Mutating a minibinder against 3-oxoacyl-reductase

The target is 3-oxoacyl-reductase from the Pseudomonas syringae group.

Target sequence: MGGVFPTPESPIYCASKFGLRGAMLSIGLDLAEKGIKVGSILPTATDTQMLRKEAIEGGNALQFIAPPQSPDDVARQVLLMLDKPCLERTPKPSESLASSLAMLFPNLLPRTTRLLQKRGEKGMKKYIESLGERGLAHRVEGIWRLK

Starting binder sequence: GARDAEVLRIAAEIARIIRFFVRLAGGSFELYVVVYPADDDDDDDDDDSRRPRFRIVVTADDDGDVRMRRV

Modelled complex:
């Protein structure tokens, strides 16, 4: 997610992320009045089987602008939520802030999206190469495949 | 207790909402939601040892399954 940020060619996926975030925040506010805490953790791109598959299959490059988080980083946020509850946590607050600031100026999105696409493509290539170095992927006839 | 059942029911409703959005997206996203009581005032009459924490984490996994787990 990199925070909640619109990306081209994925309008329903984008809408579902915006909607889910809004629903969780709204539910958390309602239930706080009833003595029930609801806290959400919204990870950015996390190094999981799904992300690895998406990278190999040429998926959304914008997820790779920054290096993916480890599952341990996400687990720490869950532990923090259990210890100090709040409505929402993200493992990378700087990325969440950047996403929020970008949404204040949506007329700049066409230009910034083009720049971010190039960075994302470079990041995705680097991530796939790292999967090869870690023994999680290999080349078959010039094409990367998961092991 | 009655409070634990309420937390579980609310977590189940949250899981249904998350399932709706995961299906809408055509895939899965990672989301972790913690549901638990905020009982700051429940220590005034009874022994604290009687109130074990009842907390539920709702997650969406790689296959798009939404699961609940007591923690």
């Amino acid at each position: 997610m990199g925070g909640v940020f619109p990306t081209p060619e994925s309008p329903i996926y984008c809408a579902s992320k915006f909607g889910l975030r809004g629903a969780m925040l709204s539910i958390g506010l309602d239930l706080a009045e009833k003595g029930i805490k609801v806290g959400s953790i919204l990870p950015t791109a996390t190094d999981t089987q799904m992300l690895r598959k998406e990278a190999i299959e040429g998926g959304n490059a914008l997820q790779f602008i920054a290096p993916p988080q480890s599952p341990d980083d996400v687990a720490r946020q869950v532990l923090l939520m259990l210890d100090k509850p709040c409505l929402e946590r993200t493992p990378k607050p700087s990325e969440s802030l950047a996403s929020s600031l970008a949404m204040l100026f949506p007329n700049l999105l066409p230009r910034t999206t083009r720049l971010l696409q190039k960075r994302g493509e470079k990041g995705m290539k680097k991530y796939i190469e790292s999967l090869g170095e870690r023994g999680l992927a290999h080349r078959v006839e010039g094409i990367w495949r998961l092991k | 207790g009655a409070r634990d059942a309420e937390v579980l029911r609310i977590a189940a409703e949250i899981a249904r909402i998350i399932r709706f959005f995961v299906r809408l997206a055509g895939g899965s996203f990672e989301l972790y939601v913690v549901v638990y009581p905020a009982d700051d005032d429940d220590d005034d009459d009874d022994d604290d040892s009687r109130r074990p924490r009842f907390r539920i984490v709702v997650t969406a996994d790689d296959d798009g399954d939404v699961r609940m787990r007591r923690v």

All structures here are computed, and every binding outcome is a prediction drawn from the modelled interface rather than a measurement.

1. The starting binder is the first parent sequence. Its helix residue R3 hydrogen-bonds to the backbone of target G35, and loop residue R55 rests against target L82. Does R3K+R55L affect binding? It seems to: predicted binding weakens sharply, so the parent stays. K3 finds no lasting partner, L55 moves to target V78, and binder E30 loses its hydrogen bond to target T46. Lysine may be a poor substitute for arginine's branched hydrogen-bonding tip, but neither mutation is isolated.

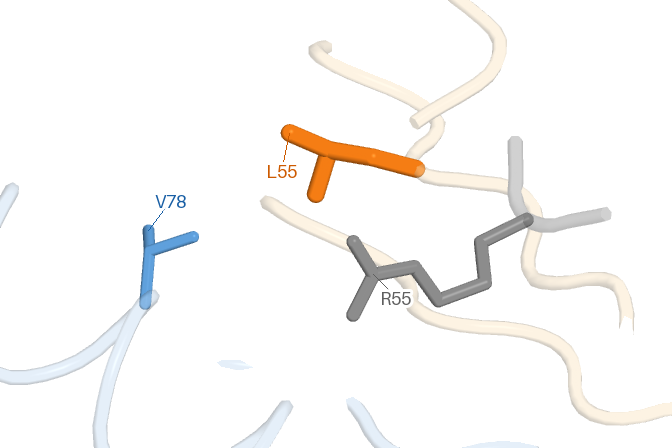
R55L beside target V78, with the old binder overlaid on the new pose; the old side chain is gray, the new one orange and target residues blue. Each close-up shows one of several predicted models, with close polar atoms joined by dashes; a bond that most other predictions lack is treated as absent in the text.

2. Binder R3 bonds to target G35, while loop residue D62 touches target M50. How would you characterise the effect of R3L+D62K? Unfavourable: predicted binding suffers, and both mutations are dropped. K62 still meets target M50, but L3 has no stable contact, and binder E30 again releases target T46. Leucine's inability to form side-chain hydrogen bonds or the charge reversal at 62 could be responsible.

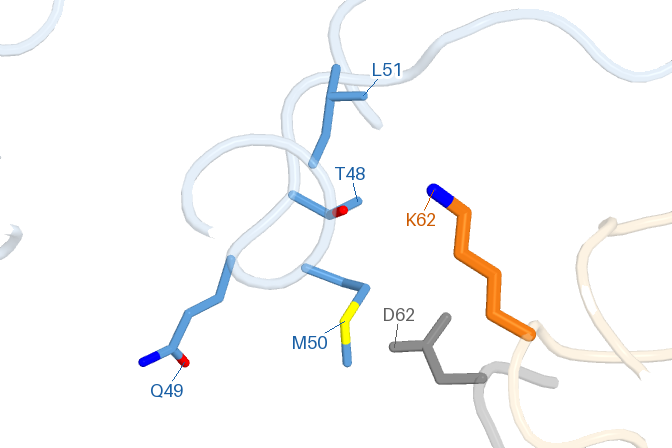
D62K with target T48, Q49, M50 and L51.

3. Binder I10, in the helix, lies against target L31 and I36. Binder V34, in the strand, pairs its backbone with target G39 and contacts M81 and L82. Is I10V+V34Q something I'd regret ordering? Probably: modelled binding gets much worse, so the parent is kept. V10 reaches only target L31, while Q34 loses the pairing and merely grazes target K37 and V38. A polar amide likely suits this greasy patch poorly, though the shorter side chain at 10 may contribute.

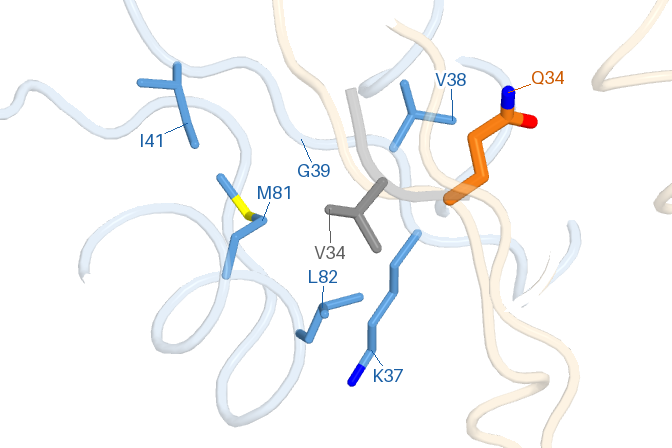
V34Q among target K37, V38, G39, I41, M81 and L82.

4. Binder helix residue I18 only brushes target L20, and loop residue D39 has no regular partner. If we make I18D+D39E, do we lose affinity? Yes, predicted affinity falls steeply, and the design is discarded. The model cannot place the binder reliably, so there are no new contacts to read. D39E is conservative, which casts suspicion on putting a charge beside the target's hydrophobic surface at 18.

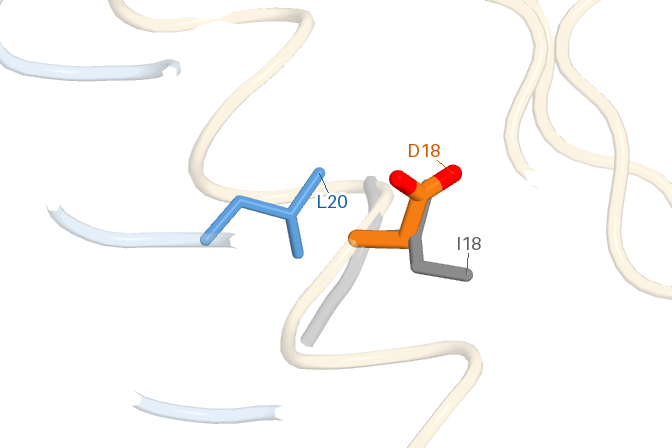
I18D near target L20.

5. Binder V34 sits against target M81 and L82, and D62 against target M50. Does V34T+D62H change how the binder binds? It appears to: computed binding weakens, and the parent stands. Both new residues keep those contacts, and T34 retains the strand pairing while adding a hydrogen bond to the backbone of target G39. Threonine resembles valine in shape, so the cost may come from burying its hydroxyl, although H62 cannot be excluded.

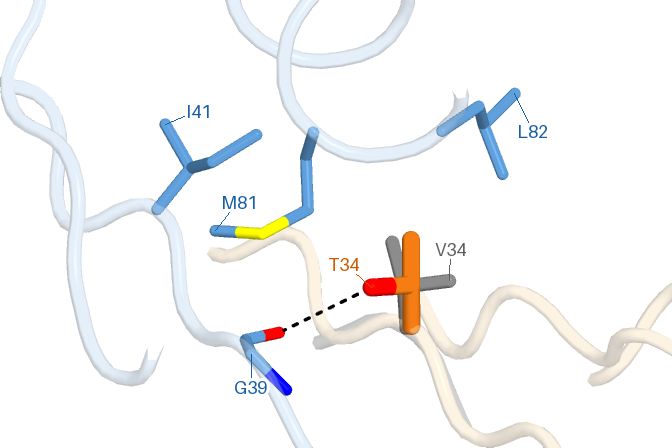
V34T with target G39, I41, M81 and L82.

6. Binder helix residue V7 grazes target I36. Strand residue Y36 pairs with target K37 and leans on K37 and P85. What is the effect of V7A+Y36H? Neutral: predicted binding is essentially unaltered, so the parent continues. A7 loses touch, while H36 keeps the pairing and hydrogen-bonds to the backbone of target L82. Binder R3 and A38 lose their bonds to target G35, suggesting that these are dispensable or that the new bond compensates.

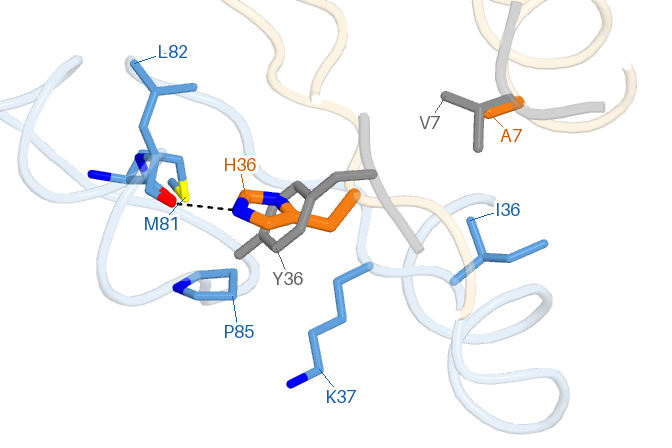
V7A and Y36H with target I36, K37, M81, L82 and P85.

7. Binder I18 lightly touches target L20, and strand residue V33 contacts target M24 and S40. Would I regret ordering I18K+V33E? Probably: binding is predicted to be far worse, and neither mutation is kept. No trustworthy bound arrangement emerges. Both mutations bring charges toward the nonpolar surface around target L20 and M24, where shedding water would likely be costly.

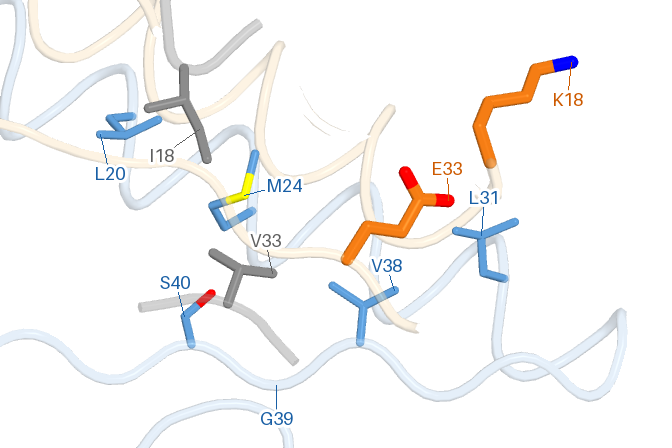
I18K and V33E overlaid on the parent's pose, with target L20, M24, L31, V38, G39 and S40.

8. On the binder strand, L31 touches target L20 and L42, and Y36 lies against target K37 and P85. Does L31F+Y36A cost us affinity? No, we are predicted to gain it, and this design becomes the parent sequence. F31 keeps leucine's contacts and extends to target R21, M24 and S40, while A36 retains only the backbone pairing. The ring may fill its pocket better, but removing the bulky tyrosine could also matter.

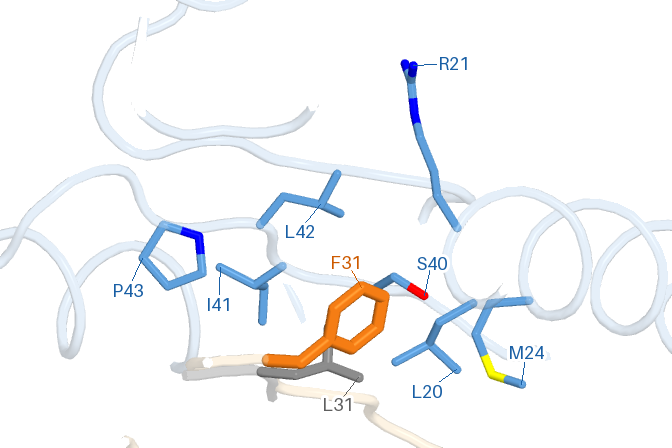
L31F among target L20, R21, M24, S40 and L42.

9. Binder F31 now spans target L20, R21, M24, S40 and L42, while D62 meets target M50. Does F31I+D62E affect binding? It doesn't appear to in the model, so the parent stays. I31 touches only target L20 and L42, and E62 adds a hydrogen bond to target T48. Either that bond offsets the lost packing or an aromatic ring is not essential at 31.

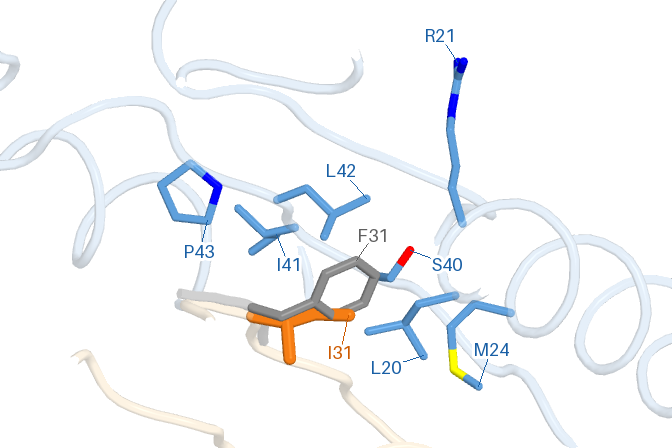
F31I among target L20, R21, M24, S40 and L42.

10. Binder A36 offers only its backbone pairing with target K37, and D62 touches target M50. How would you describe the effect of A36L+D62E? Neutral: computed binding is about the same, and the parent is retained. L36 nestles against target K37, L82 and P85, and E62 again bonds to target T48, but binder R55 loses a hydrogen bond to target L82. Extra hydrophobic contact at 36 seems to buy little.

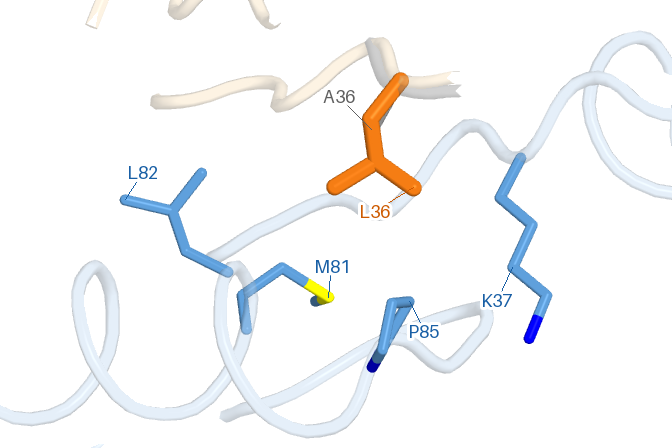
A36L with target K37, M81, L82 and P85.

11. Binder loop residue S28 bonds through its backbone to target Y13, and V34 contacts target M81 and L82. Is S28A+V34L an order I'd regret? Not really: predicted binding is unchanged, as is the parent. A28 only skims target Y13, while L34 preserves the pairing and packing and also reaches target P85. Position 34 apparently accepts a larger side chain that stays nonpolar.

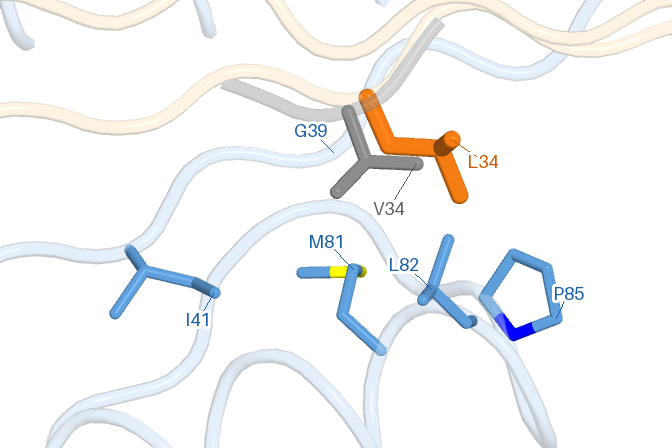
V34L with target G39, I41, M81, L82 and P85.

12. Binder F31 fills the pocket by target L20 and L42, and V34 pairs with target G39 beside M81 and L82. If we make F31L+V34E, do we lose affinity? Yes, modelled affinity drops heavily, and the design is set aside. Binder L31 touches only target L20, and E34 loses both the pairing and its close packing. Since the starting binder accommodates leucine at 31, the charge at 34 is the likelier cause, echoing V34Q and V34T.

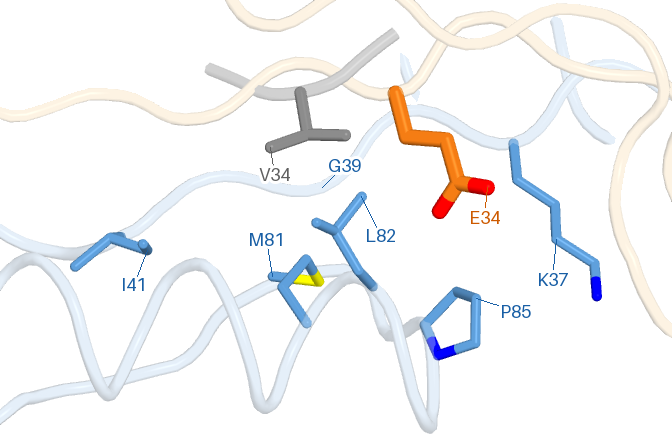
V34E among target K37, G39, I41, M81, L82 and P85.

13. Binder R55 touches target L82 and hydrogen-bonds to its backbone, while loop residue D63 has no consistent contact. Does R55L+D63E alter binding? Apparently not: the prediction hardly moves, and the parent remains. L55 again shifts to target V78, and E63 stays free. This tolerance points toward R3K as the problem in the first design, although the parent sequences differ.

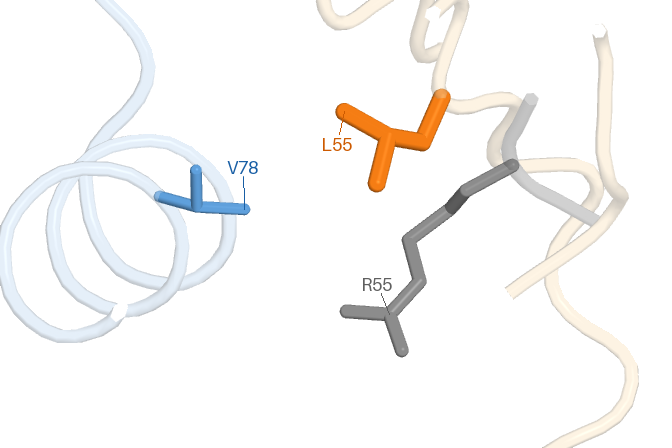
R55L beside target V78, with the old binder overlaid on the new pose.

14. Binder S28 bonds to target Y13, and F31 occupies the pocket lined by target L20, M24 and L42. What effect does S28W+F31W have? A neutral one: predicted binding holds level, so neither mutation is adopted. W28 keeps the bond and reaches target M50. W31 adds target V4, K17 and P43 and hydrogen-bonds to S40, but leaves M24. Binder E30 and Y32 lose contact with target P43, so the extra bulk may simply trade contacts.

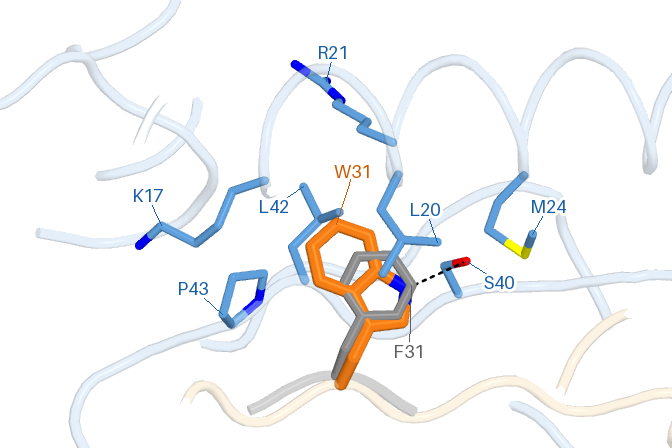
F31W among target K17, L20, R21, M24, S40, L42 and P43.

15. Binder S28 and A36 use their backbones to bond with target Y13 and K37, respectively. Would I regret ordering S28G+A36Q? No, it improves predicted binding and becomes the parent sequence. Both bonds survive, and Q36 adds one to the backbone of target M81, though binder R55 loses its bond to target L82. Glutamine's reach may help, or glycine may ease the turn before the strand; the pair cannot be separated.

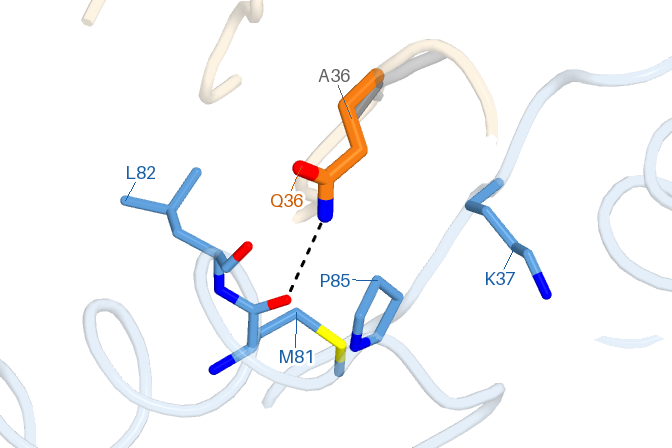
A36Q with target K37, M81, L82 and P85.

16. Binder strand residue V35 grazes target I36, K37 and V38, and D63 brushes target M50. Do we lose affinity with V35N+D63Y? Yes, the predicted loss is large, and the parent is kept. The binder shifts: N35 pairs with target K37, formerly the partner of binder Q36, and touches target P85, while Y63 finds no lasting contact. Asparagine favours strands less than valine and may let the pairing slip out of register.

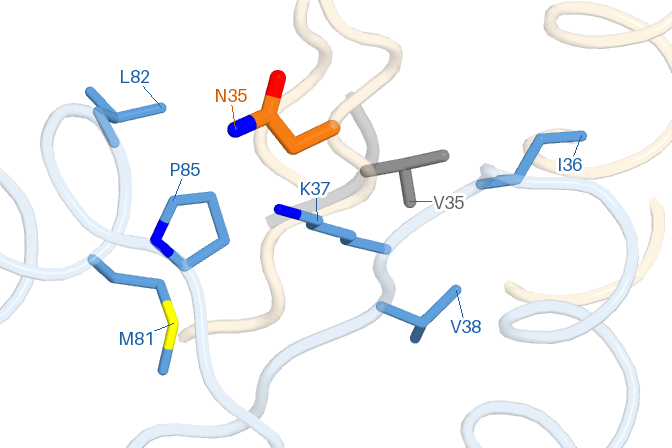
V35N with target I36, K37, V38, M81, L82 and P85.

The best design comes from step 15 and carries S28G+L31F+Y36Q relative to the start. It is predicted to bind far better than the starting binder, with a confidently modelled interface.

Final binder sequence: GARDAEVLRIAAEIARIIRFFVRLAGGGFEFYVVVQPADDDDDDDDDDSRRPRFRIVVTADDDGDVRMRRV

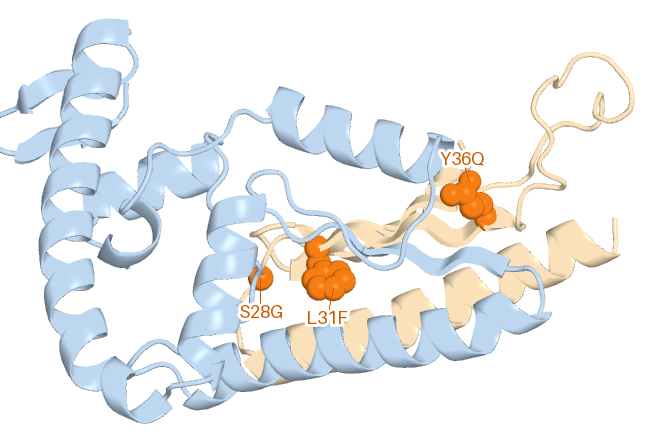
The final complex, with the target pale blue, the binder pale orange and side chains that differ from the start shown as orange spheres.

The predictions favour a binder strand whose Y32, V34 and Q36 pair with target I41, G39 and K37. Beside it, binder I10, I14, I17, I18, F21 and F29 cover a largely hydrophobic surface that includes target Y13, L20, M24, L31 and I36. Binder position 31 suits a nonpolar or aromatic side chain, and 34 suits valine or leucine against target M81 and L82. Position 36 is permissive, and the best design combines glutamine there with glycine at 28. Arginine at 3 seems worth keeping, whereas 55 tolerates leucine and 62 tolerates glutamate. Although the mutations always come in pairs, the predictions argue against charges at binder positions 18 and 33, polar side chains at 34 and asparagine at 35.